The target was a diguanylate cyclase from Burkholderiales.

Target sequence: MRISLSRGLDSGPGELDVELFEYSLDWLLEAHRRYGEPVFSLICLRLSNMPQVAAALGEAQGQALVDSLLVRFVDSVRAADRCTQTGDDTLWLLLPYTDGEARMKVEQRLRRLSDLFEDQSPAIGLQVGGVTAPMDLRMHEDAGILMERVASRLS

Starting minibinder: DTDGLRRIFRRVFRENPGASGRELFSRIFDAIERDAEAQAARLRLSPPELWRELWELLARARRR

The two are predicted to dock like this:
Amino acid sequence: MRISLSRGLDSGPGELDVELFEYSLDWLLEAHRRYGEPVFSLICLRLSNMPQVAAALGEAQGQALVDSLLVRFVDSVRAADRCTQTGDDTLWLLLPYTDGEARMKVEQRLRRLSDLFEDQSPAIGLQVGGVTAPMDLRMHEDAGILMERVASRLS
Amino acid sequence: DTDGLRRIFRRVFRENPGASGRELFSRIFDAIERDAEAQAARLRLSPPELWRELWELLARARRR
């Protein structure tokens, strides 16, 4: 399938392979374990209906739509934030110094990305979820385990 | 001056190929805590500066 989030993220300075993103997350997890700071948030966004979009629009127009979403997503990333992609349909955002209230505002903004394409048929399906340290952390979770838990709880 | 931090990151990444991120950073923080210059450097950096240093070191380690 030609439609993919990975094409858009490969071209930006915020592009990370997953290993470097997980290392950054593991740094924050260990710093919290030792020192109780800083607060941070981890957000996951998934395009839940990419096959339906590709089927309805064709690969070229479907990819252009996804590319437009990626531009908006990248525009929301600050210099200190980190982002990455897992699979063809899932984006991650790591937000240092972001408490739960601020995280919820970012999640709301991300959910509204589909509003930019409200005339699309089919409508773009976005699922978003996240956690905030320390309140949402569990003991003994490394970056991979935490990411898996967040991805399993998207809405 | 972050030379102490940079030396610790490079050494631990080089000496522990294949280790998980959690194990790597546990060893990095252990080493920082044993090195007064490195700990002082970590405490002087604001968190955004610390992120920038970490990112630069991780990117360099991956390219080698």
């Amino acid at each position: 399938m030609r439609i993919s989030l990975s094409r858009g993220l490969d071209s930006g300075p915020g592009e990370l392979d997953v290993e470097l993103f997980e290392y950054s997350l593991d740094w924050l997890l260990e710093a919290h374990r030792r020192y109780g700071e800083p607060v941070f948030s981890l957000i996951c966004l998934r395009l839940s209906n990419m096959p339906q979009v590709a089927a309805a629009l064709g690969e070229a127009q479907g990819q252009a739509l996804v590319d437009s979403l990626l531009v908006r997503f990248v525009d929301s990333v600050r210099a200190a934030d980190r982002c990455t992609q897992t699979g063809d349909d899932t984006l991650w955002l790591l937000l240092p110094y972001t408490d739960g209230e601020a995280r919820m505002k970012v999640e709301q903004r991300l959910r509204r990305l589909s509003d930019l394409f409200e005339d699309q048929s089919p409508a773009i399906g976005l699922q978003v979820g996240g956690v905030t340290a320390p309140m949402d952390l569990r003991m003994h979770e490394d970056a991979g385990i935490l990411m898996e838990r967040v991805a399993s709880r998207l809405s | 001056d972050t030379d102490g931090l940079r030396r610790i990151f490079r050494r631990v990444f080089r000496e522990n190929p294949g280790a998980s991120g959690r194990e790597l950073f546990s060893r990095i923080f252990d080493a920082i805590e044993r090195d007064a210059e490195a700990q002082a450097a970590r405490l002087r950096l604001s968190p955004p500066e610390l992120w920038r240093e970490l990112w630069e070191l991780l990117a360099r380690a991956r390219r080698r």

Nothing was measured in a laboratory; every structure and outcome here was a computed prediction.

## Variant 1

As for Trp51→Met with Leu54→Phe, the binder ended up with better predicted binding, and this variant became the parent, the design on which further swaps were made. Trp51 had lain against the target's Ser24, Leu28, Arg82, Leu94 and Pro96, whereas methionine met Ser24 and Trp27. Phe54 lost leucine's contact with target Trp27, but binder Pro47 and Pro48 reached target Leu28 and Pro96, respectively. A slimmer, flexible side chain at 51 may have let helix 4 settle, though neither swap was tested alone.

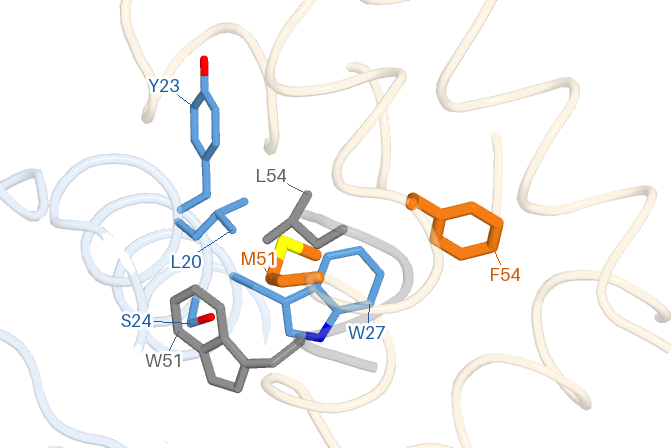
Trp51→Met and Leu54→Phe, old side chains gray and new ones orange, with target Leu20, Tyr23, Ser24 and Trp27 in blue. These views use one predicted model apiece and draw its polar contacts as dashes; the description keeps to bonds found in a majority of the models.

## Variant 2

Once Pro48→Val and Trp55→Leu were made, the binder was predicted to grip more tightly than the parent, and both were kept. Val48 retained the contact with target Pro96 and added Tyr97, while position 55 traded target Leu20 for Arg82. Valine's branched hydrocarbon plausibly suited the two rings of that loop, although shedding tryptophan's bulk may also have helped.

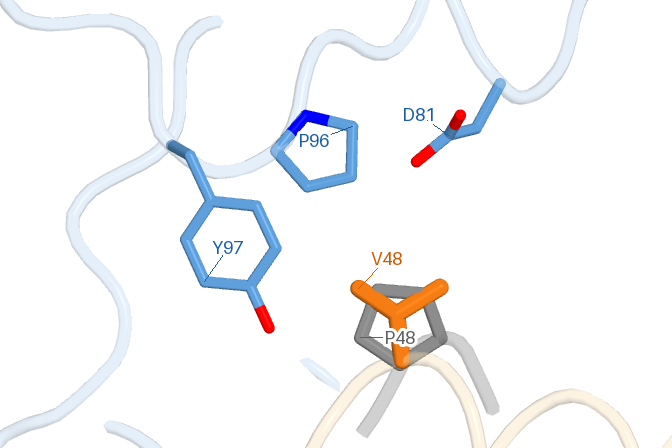
Pro48→Val beside target Asp81, Pro96 and Tyr97.

## Variant 3

When Gly21→Lys, Pro47→Ile and Glu53→Ile were modeled, the complex was stabilized, giving a new parent. Lys21 lay along target Glu22, Tyr23 and Asp26, an acidic stretch that glycine had hardly reached. Ile47 kept proline's contact with target Pro38, added Ala31, Tyr35 and Glu37, and made a backbone hydrogen bond to Trp27. Position 53 had no lasting contact either way, so the other two swaps were the likelier contributors.

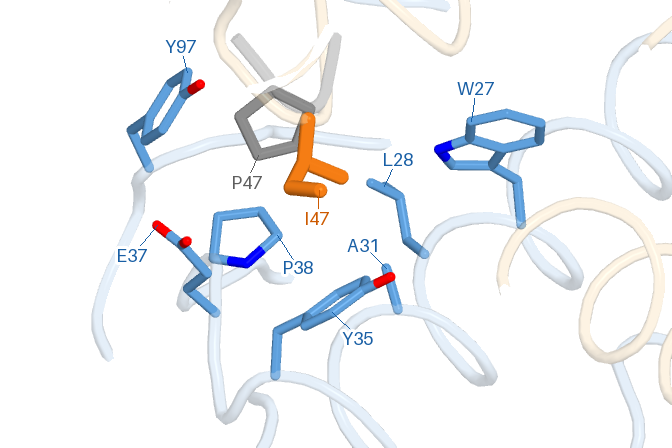
Pro47→Ile among target Trp27, Ala31, Tyr35, Glu37 and Pro38.

## Variant 4

The Glu33→Leu, Leu58→Val variant was predicted to bind far less tightly than the parent and was dropped. Glu33 had formed a salt bridge with target Arg34 and a hydrogen bond to Tyr35, neither of which leucine could supply. Val58 held target Tyr23 but fell short of Leu20. The lost polar bonds seemed the greater cost, and new salt bridges from binder Lys21 did not offset the damage.

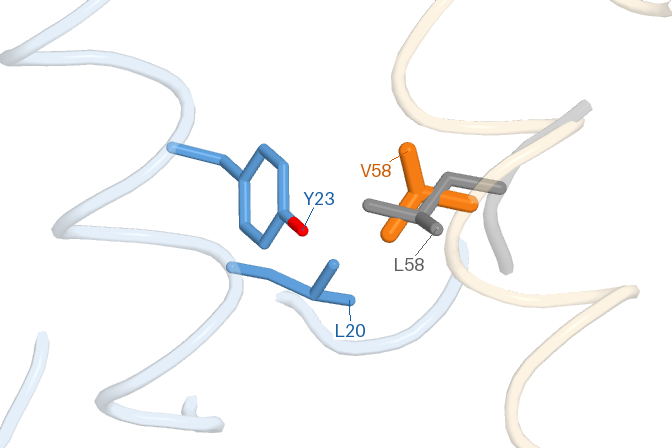
Leu58→Val beside target Leu20 and Tyr23.

## Variant 5

Assessed with Glu33→Arg, Phe54→Met and Leu55→Phe, the binder greatly underperformed the parent in prediction, and the swaps were discarded. Arg33 put a positive charge beside target Arg34 in place of the salt bridge. Phe54 had by now settled against target Tyr23 and Trp27, and methionine kept only Trp27. Leu55 had come to rest on target Ser24; phenylalanine added Tyr23, while binder Leu58 lost target Leu20. Repulsion, lost packing and crowding were all possible causes.

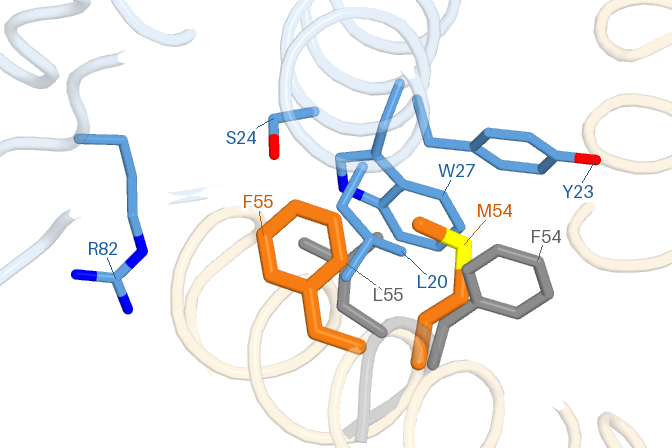
Leu55→Phe and Phe54→Met with target Leu20, Tyr23, Ser24 and Trp27.

## Variant 6

With Glu33→Arg, Leu50→Phe and Leu58→Lys, predicted binding stayed about level, and the parent was retained. Arg33 gave up the bonds to target Arg34 and Tyr35, Lys58 only grazed target Tyr23, and Phe50 covered target Trp27 as leucine had. The binder shifted, however, and Arg33 was no longer close to the target's Arg34. That shift, with a new salt bridge from binder Lys21 to target Asp26, may have balanced the losses.

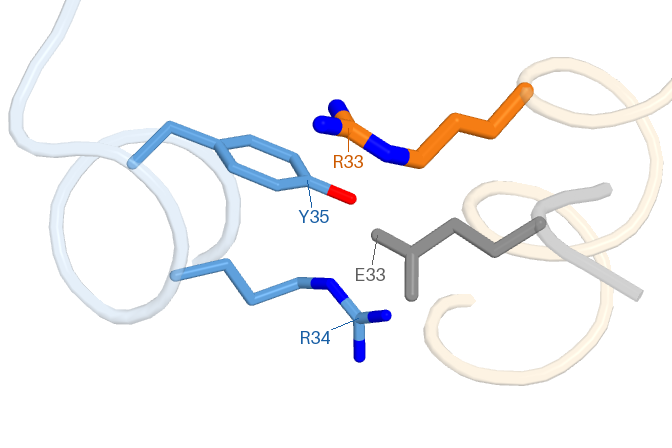
Glu33→Arg near target Arg34 and Tyr35.

## Variant 7

As for Phe54→Trp with Arg63→Val, the binder ended up with about the same predicted affinity, and neither swap was kept. The larger ring at 54 retained target Tyr23 and Trp27 and added Ser24, while Val63 lost arginine's contact with target Pro13. The surface apparently had room for either aromatic ring, though a small gain and loss could have cancelled.

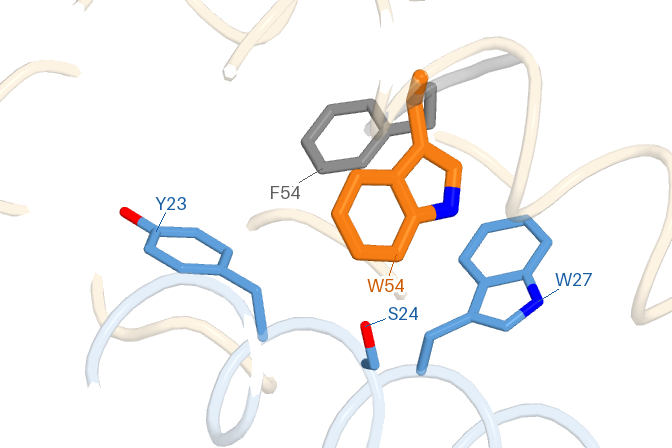
Phe54→Trp against target Tyr23, Ser24 and Trp27.

## Variant 8

Once Phe9→Gln and Arg42→Met were made, the binder was expected to grip far more loosely, so the parent stood. Phe9 had leaned on target Trp27 and Arg42 on target Tyr35, and both replacements scarcely reached those rings. Aromatic faces pair well with other rings and with arginine's flat, charged tip, so either loss could have mattered.

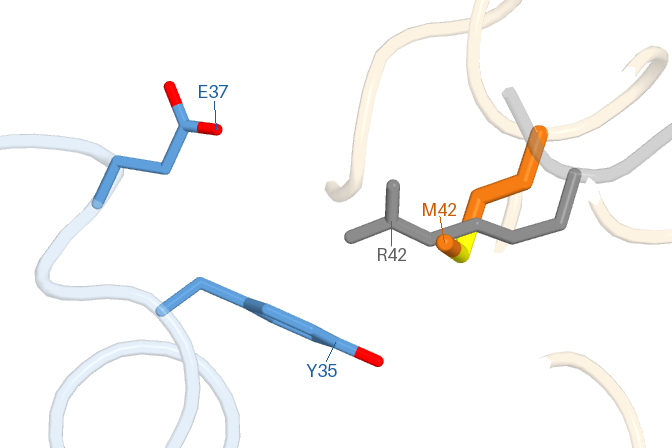
Arg42→Met near target Tyr35 and Glu37.

## Variant 9

When Leu58→Gln and Arg63→Pro were modeled, the complex was destabilized, and the pair was set aside. Gln58 merely brushed target Leu20 and Tyr23, where leucine had nestled, and Pro63 lost the contact with target Pro13. An amide is a poor match for a nonpolar patch, but lysine at 58 had been tolerated in a shifted pose, so proline's disturbance of the helix end may have contributed.

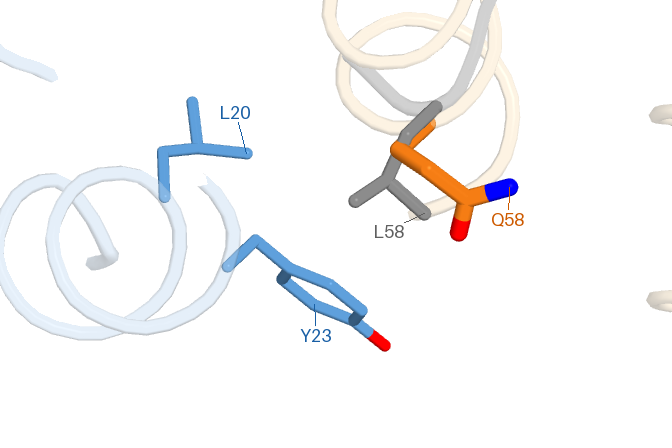
Leu58→Gln beside target Leu20 and Tyr23.

## Variant 10

The Arg22→Tyr, Ile47→Met variant was computed to bind far less tightly than the parent and went no further. Tyr22 exchanged a salt bridge with target Glu30 for hydrogen bonds to Asp26 and Asp142. Met47 kept most of isoleucine's contacts, losing target Glu37 and adding a backbone hydrogen bond to Tyr97. These local trades did not explain so large a drop, though distant contacts also lapsed, including the salt bridge from binder Arg62 to target Asp17.

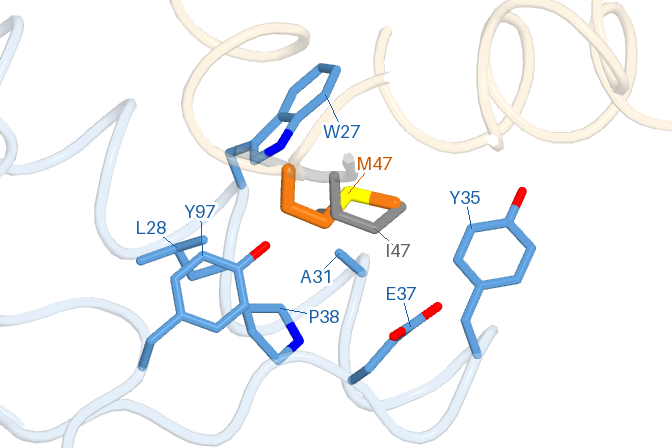
Ile47→Met among target Trp27, Ala31, Tyr35, Pro38 and Tyr97.

## Variant 11

Assessed with Lys21→Ala and Glu33→Asp, the binder was predicted to perform like the parent, which stayed in place. Ala21 still touched target Tyr23 and Asp26, losing only Glu22. Asp33 preserved both the salt bridge to target Arg34 and the hydrogen bond to Tyr35, suggesting that the carboxylate mattered more than the length of its tether.

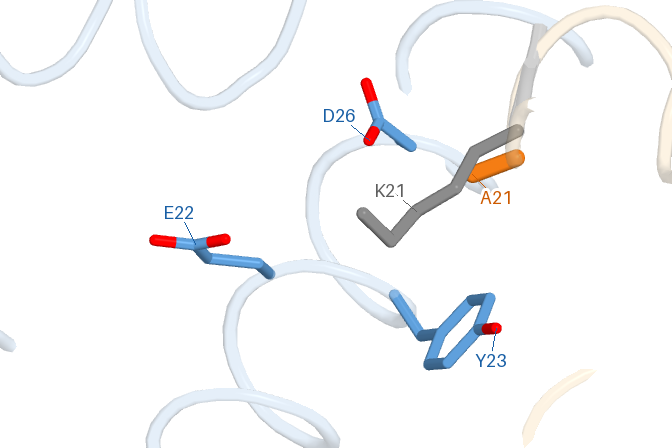
Lys21→Ala beside target Glu22, Tyr23 and Asp26.

## Variant 12

With Val48→Ile and Leu55→Phe, predicted binding went down sharply, and both were rejected. Ile48 met target Pro96 and Tyr97 just as valine had. Phe55 spread from target Ser24 onto Leu20 and Tyr23, and binder Leu58 again lost its hold on that leucine. The echo of variant 5 suggested that a ring at 55 crowded its helical neighbor, though the swap was never isolated.

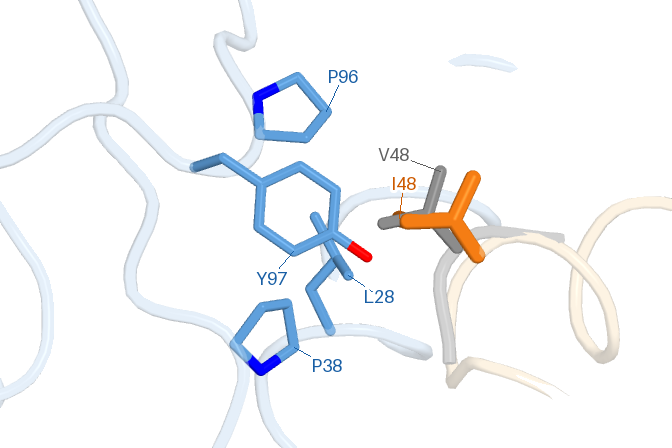
Val48→Ile among target Leu28, Pro38, Pro96 and Tyr97.

## Variant 13

As for Phe9→Leu with Leu58→Val, modeled binding ended up much as before, and the parent remained. Leu9 lost touch with target Trp27, which binder Ile28 now contacted, and Val58 this time reached both target Leu20 and Tyr23. This tolerance pointed toward Glu33→Leu as the main liability in variant 4 and, less firmly, toward Arg42→Met in variant 8.

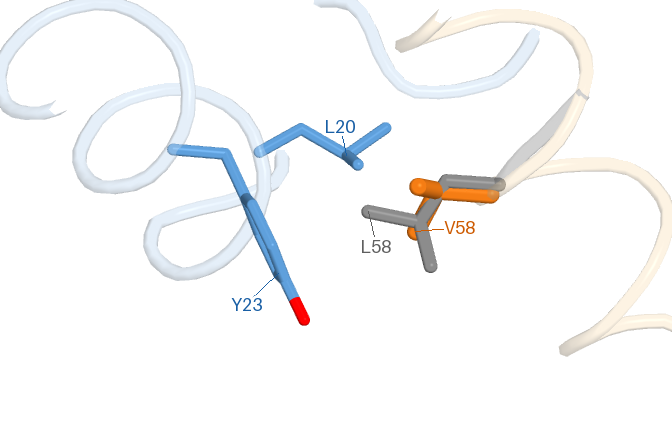
Leu58→Val with target Leu20 and Tyr23.

## Variant 14

Once Phe25→Val and Arg52→Glu were made, the binder was predicted to grip more tightly and became the parent. Arg52 had had no lasting partner, whereas glutamate formed a salt bridge with target Arg82. Val25 kept target Asp26, Trp27 and Glu30 but ceded Tyr23 to binder Leu24, and binder Lys21 paired with target Glu22. The charge reversal offered the simplest explanation, but repacking along helix 2 may have shared the credit.

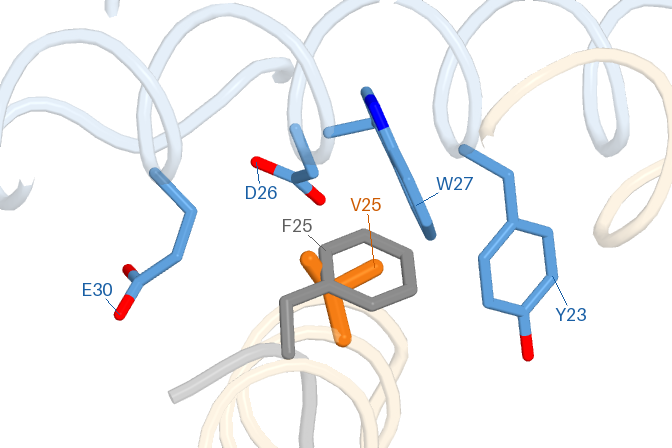
Phe25→Val against target Tyr23, Asp26, Trp27 and Glu30.

## Variant 15

When Phe29→Arg and Asp30→Trp were modeled, the complex was severely destabilized, and the swaps were abandoned. Phe29 had sat among target Trp27, Glu30, Ala31, Arg34 and Tyr35, and binder Asp30 had formed a salt bridge with that arginine. The variant could not be placed reliably, so its contacts were unknown. Removing an acid and replacing a well-packed ring with a cation, both beside target Arg34, probably undid the fit.

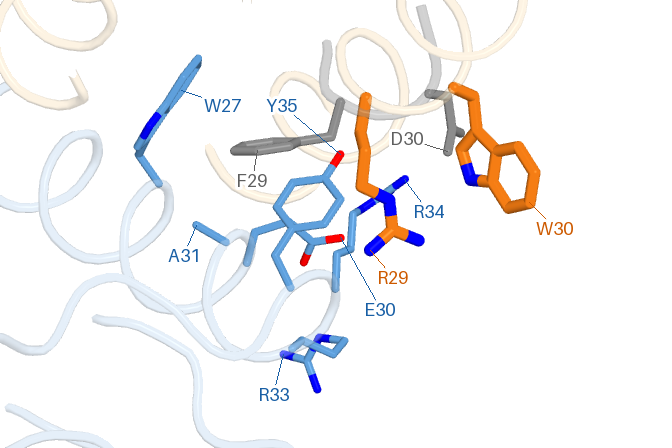
Phe29→Arg and Asp30→Trp overlaid on the parent's pose, with target Trp27, Glu30, Arg34 and Tyr35.

## Variant 16

The Arg42→Gly, Phe54→Ile variant was predicted to bind less tightly than the parent and was not kept. Gly42 had no side chain to lay against target Tyr35, and Ile54 held target Trp27 but lost Tyr23. Each swap took a partner from a target tyrosine, and glycine may also have loosened helix 3.

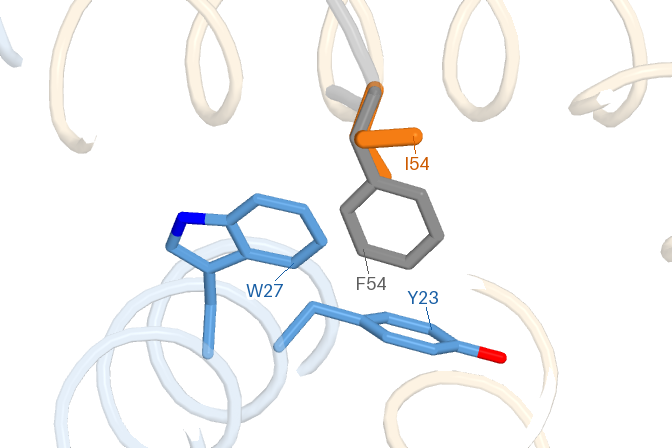
Phe54→Ile beside target Tyr23 and Trp27.

## Variant 17

Assessed with Ile8→Val and Gln39→Ala, the binder performed like the parent in prediction and did not replace it. Neither position, in helices 1 and 3 respectively, made steady contact with the target before or after, which probably explained the indifference.

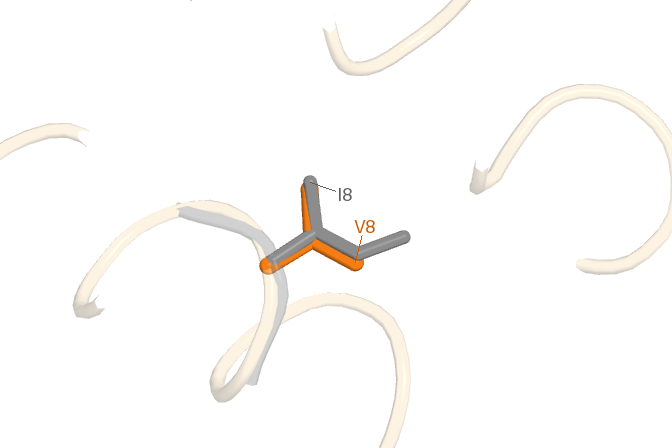
Ile8→Val, with no target residue near enough to be drawn.

## What the predictions favored

The best design was variant 14, predicted to bind far better than the start. It carried Gly21→Lys, Phe25→Val, Pro47→Ile, Pro48→Val, Trp51→Met, Arg52→Glu, Glu53→Ile, Leu54→Phe and Trp55→Leu.

Final sequence: DTDGLRRIFRRVFRENPGASKRELVSRIFDAIERDAEAQAARLRLSIVELMEIFLELLARARRR

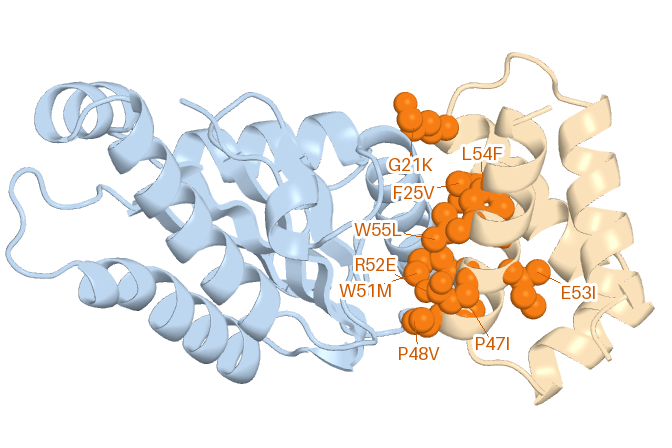
The final complex, target pale blue and binder pale orange, with side chains that differ from the start as orange spheres.

The predictions favored nonpolar cover for the target helix bearing Leu20, Tyr23, Trp27 and Ala31, supplied by binder helices 2 and 4. That meant aromatic rings at 29 and 54, flexible methionine at 51, and aliphatic side chains at 24, 25, 28, 50 and 58. Branched residues at 47 and 48 extended the cover to the target's loops at Pro38, Pro96 and Tyr97.

Around this core they favored complementary charges: binder acids at 30 and 33 for target Arg34, an acid at 52 for target Arg82, and bases at 21 and 62 for target Glu22, Asp17 and Glu19. Arginine at 42 suited target Tyr35.

Because swaps came in groups, the warnings remained inferences. The predictions argued against a large ring at 55, against replacing binder Phe29 and Asp30 together, and against removing Arg42 or combining Tyr22 with Met47. Losing the acid at 33 was tolerated only when the binder shifted its pose. Added bulk was no reliable gain, since three of the four improved variants replaced a large aromatic side chain with a smaller one.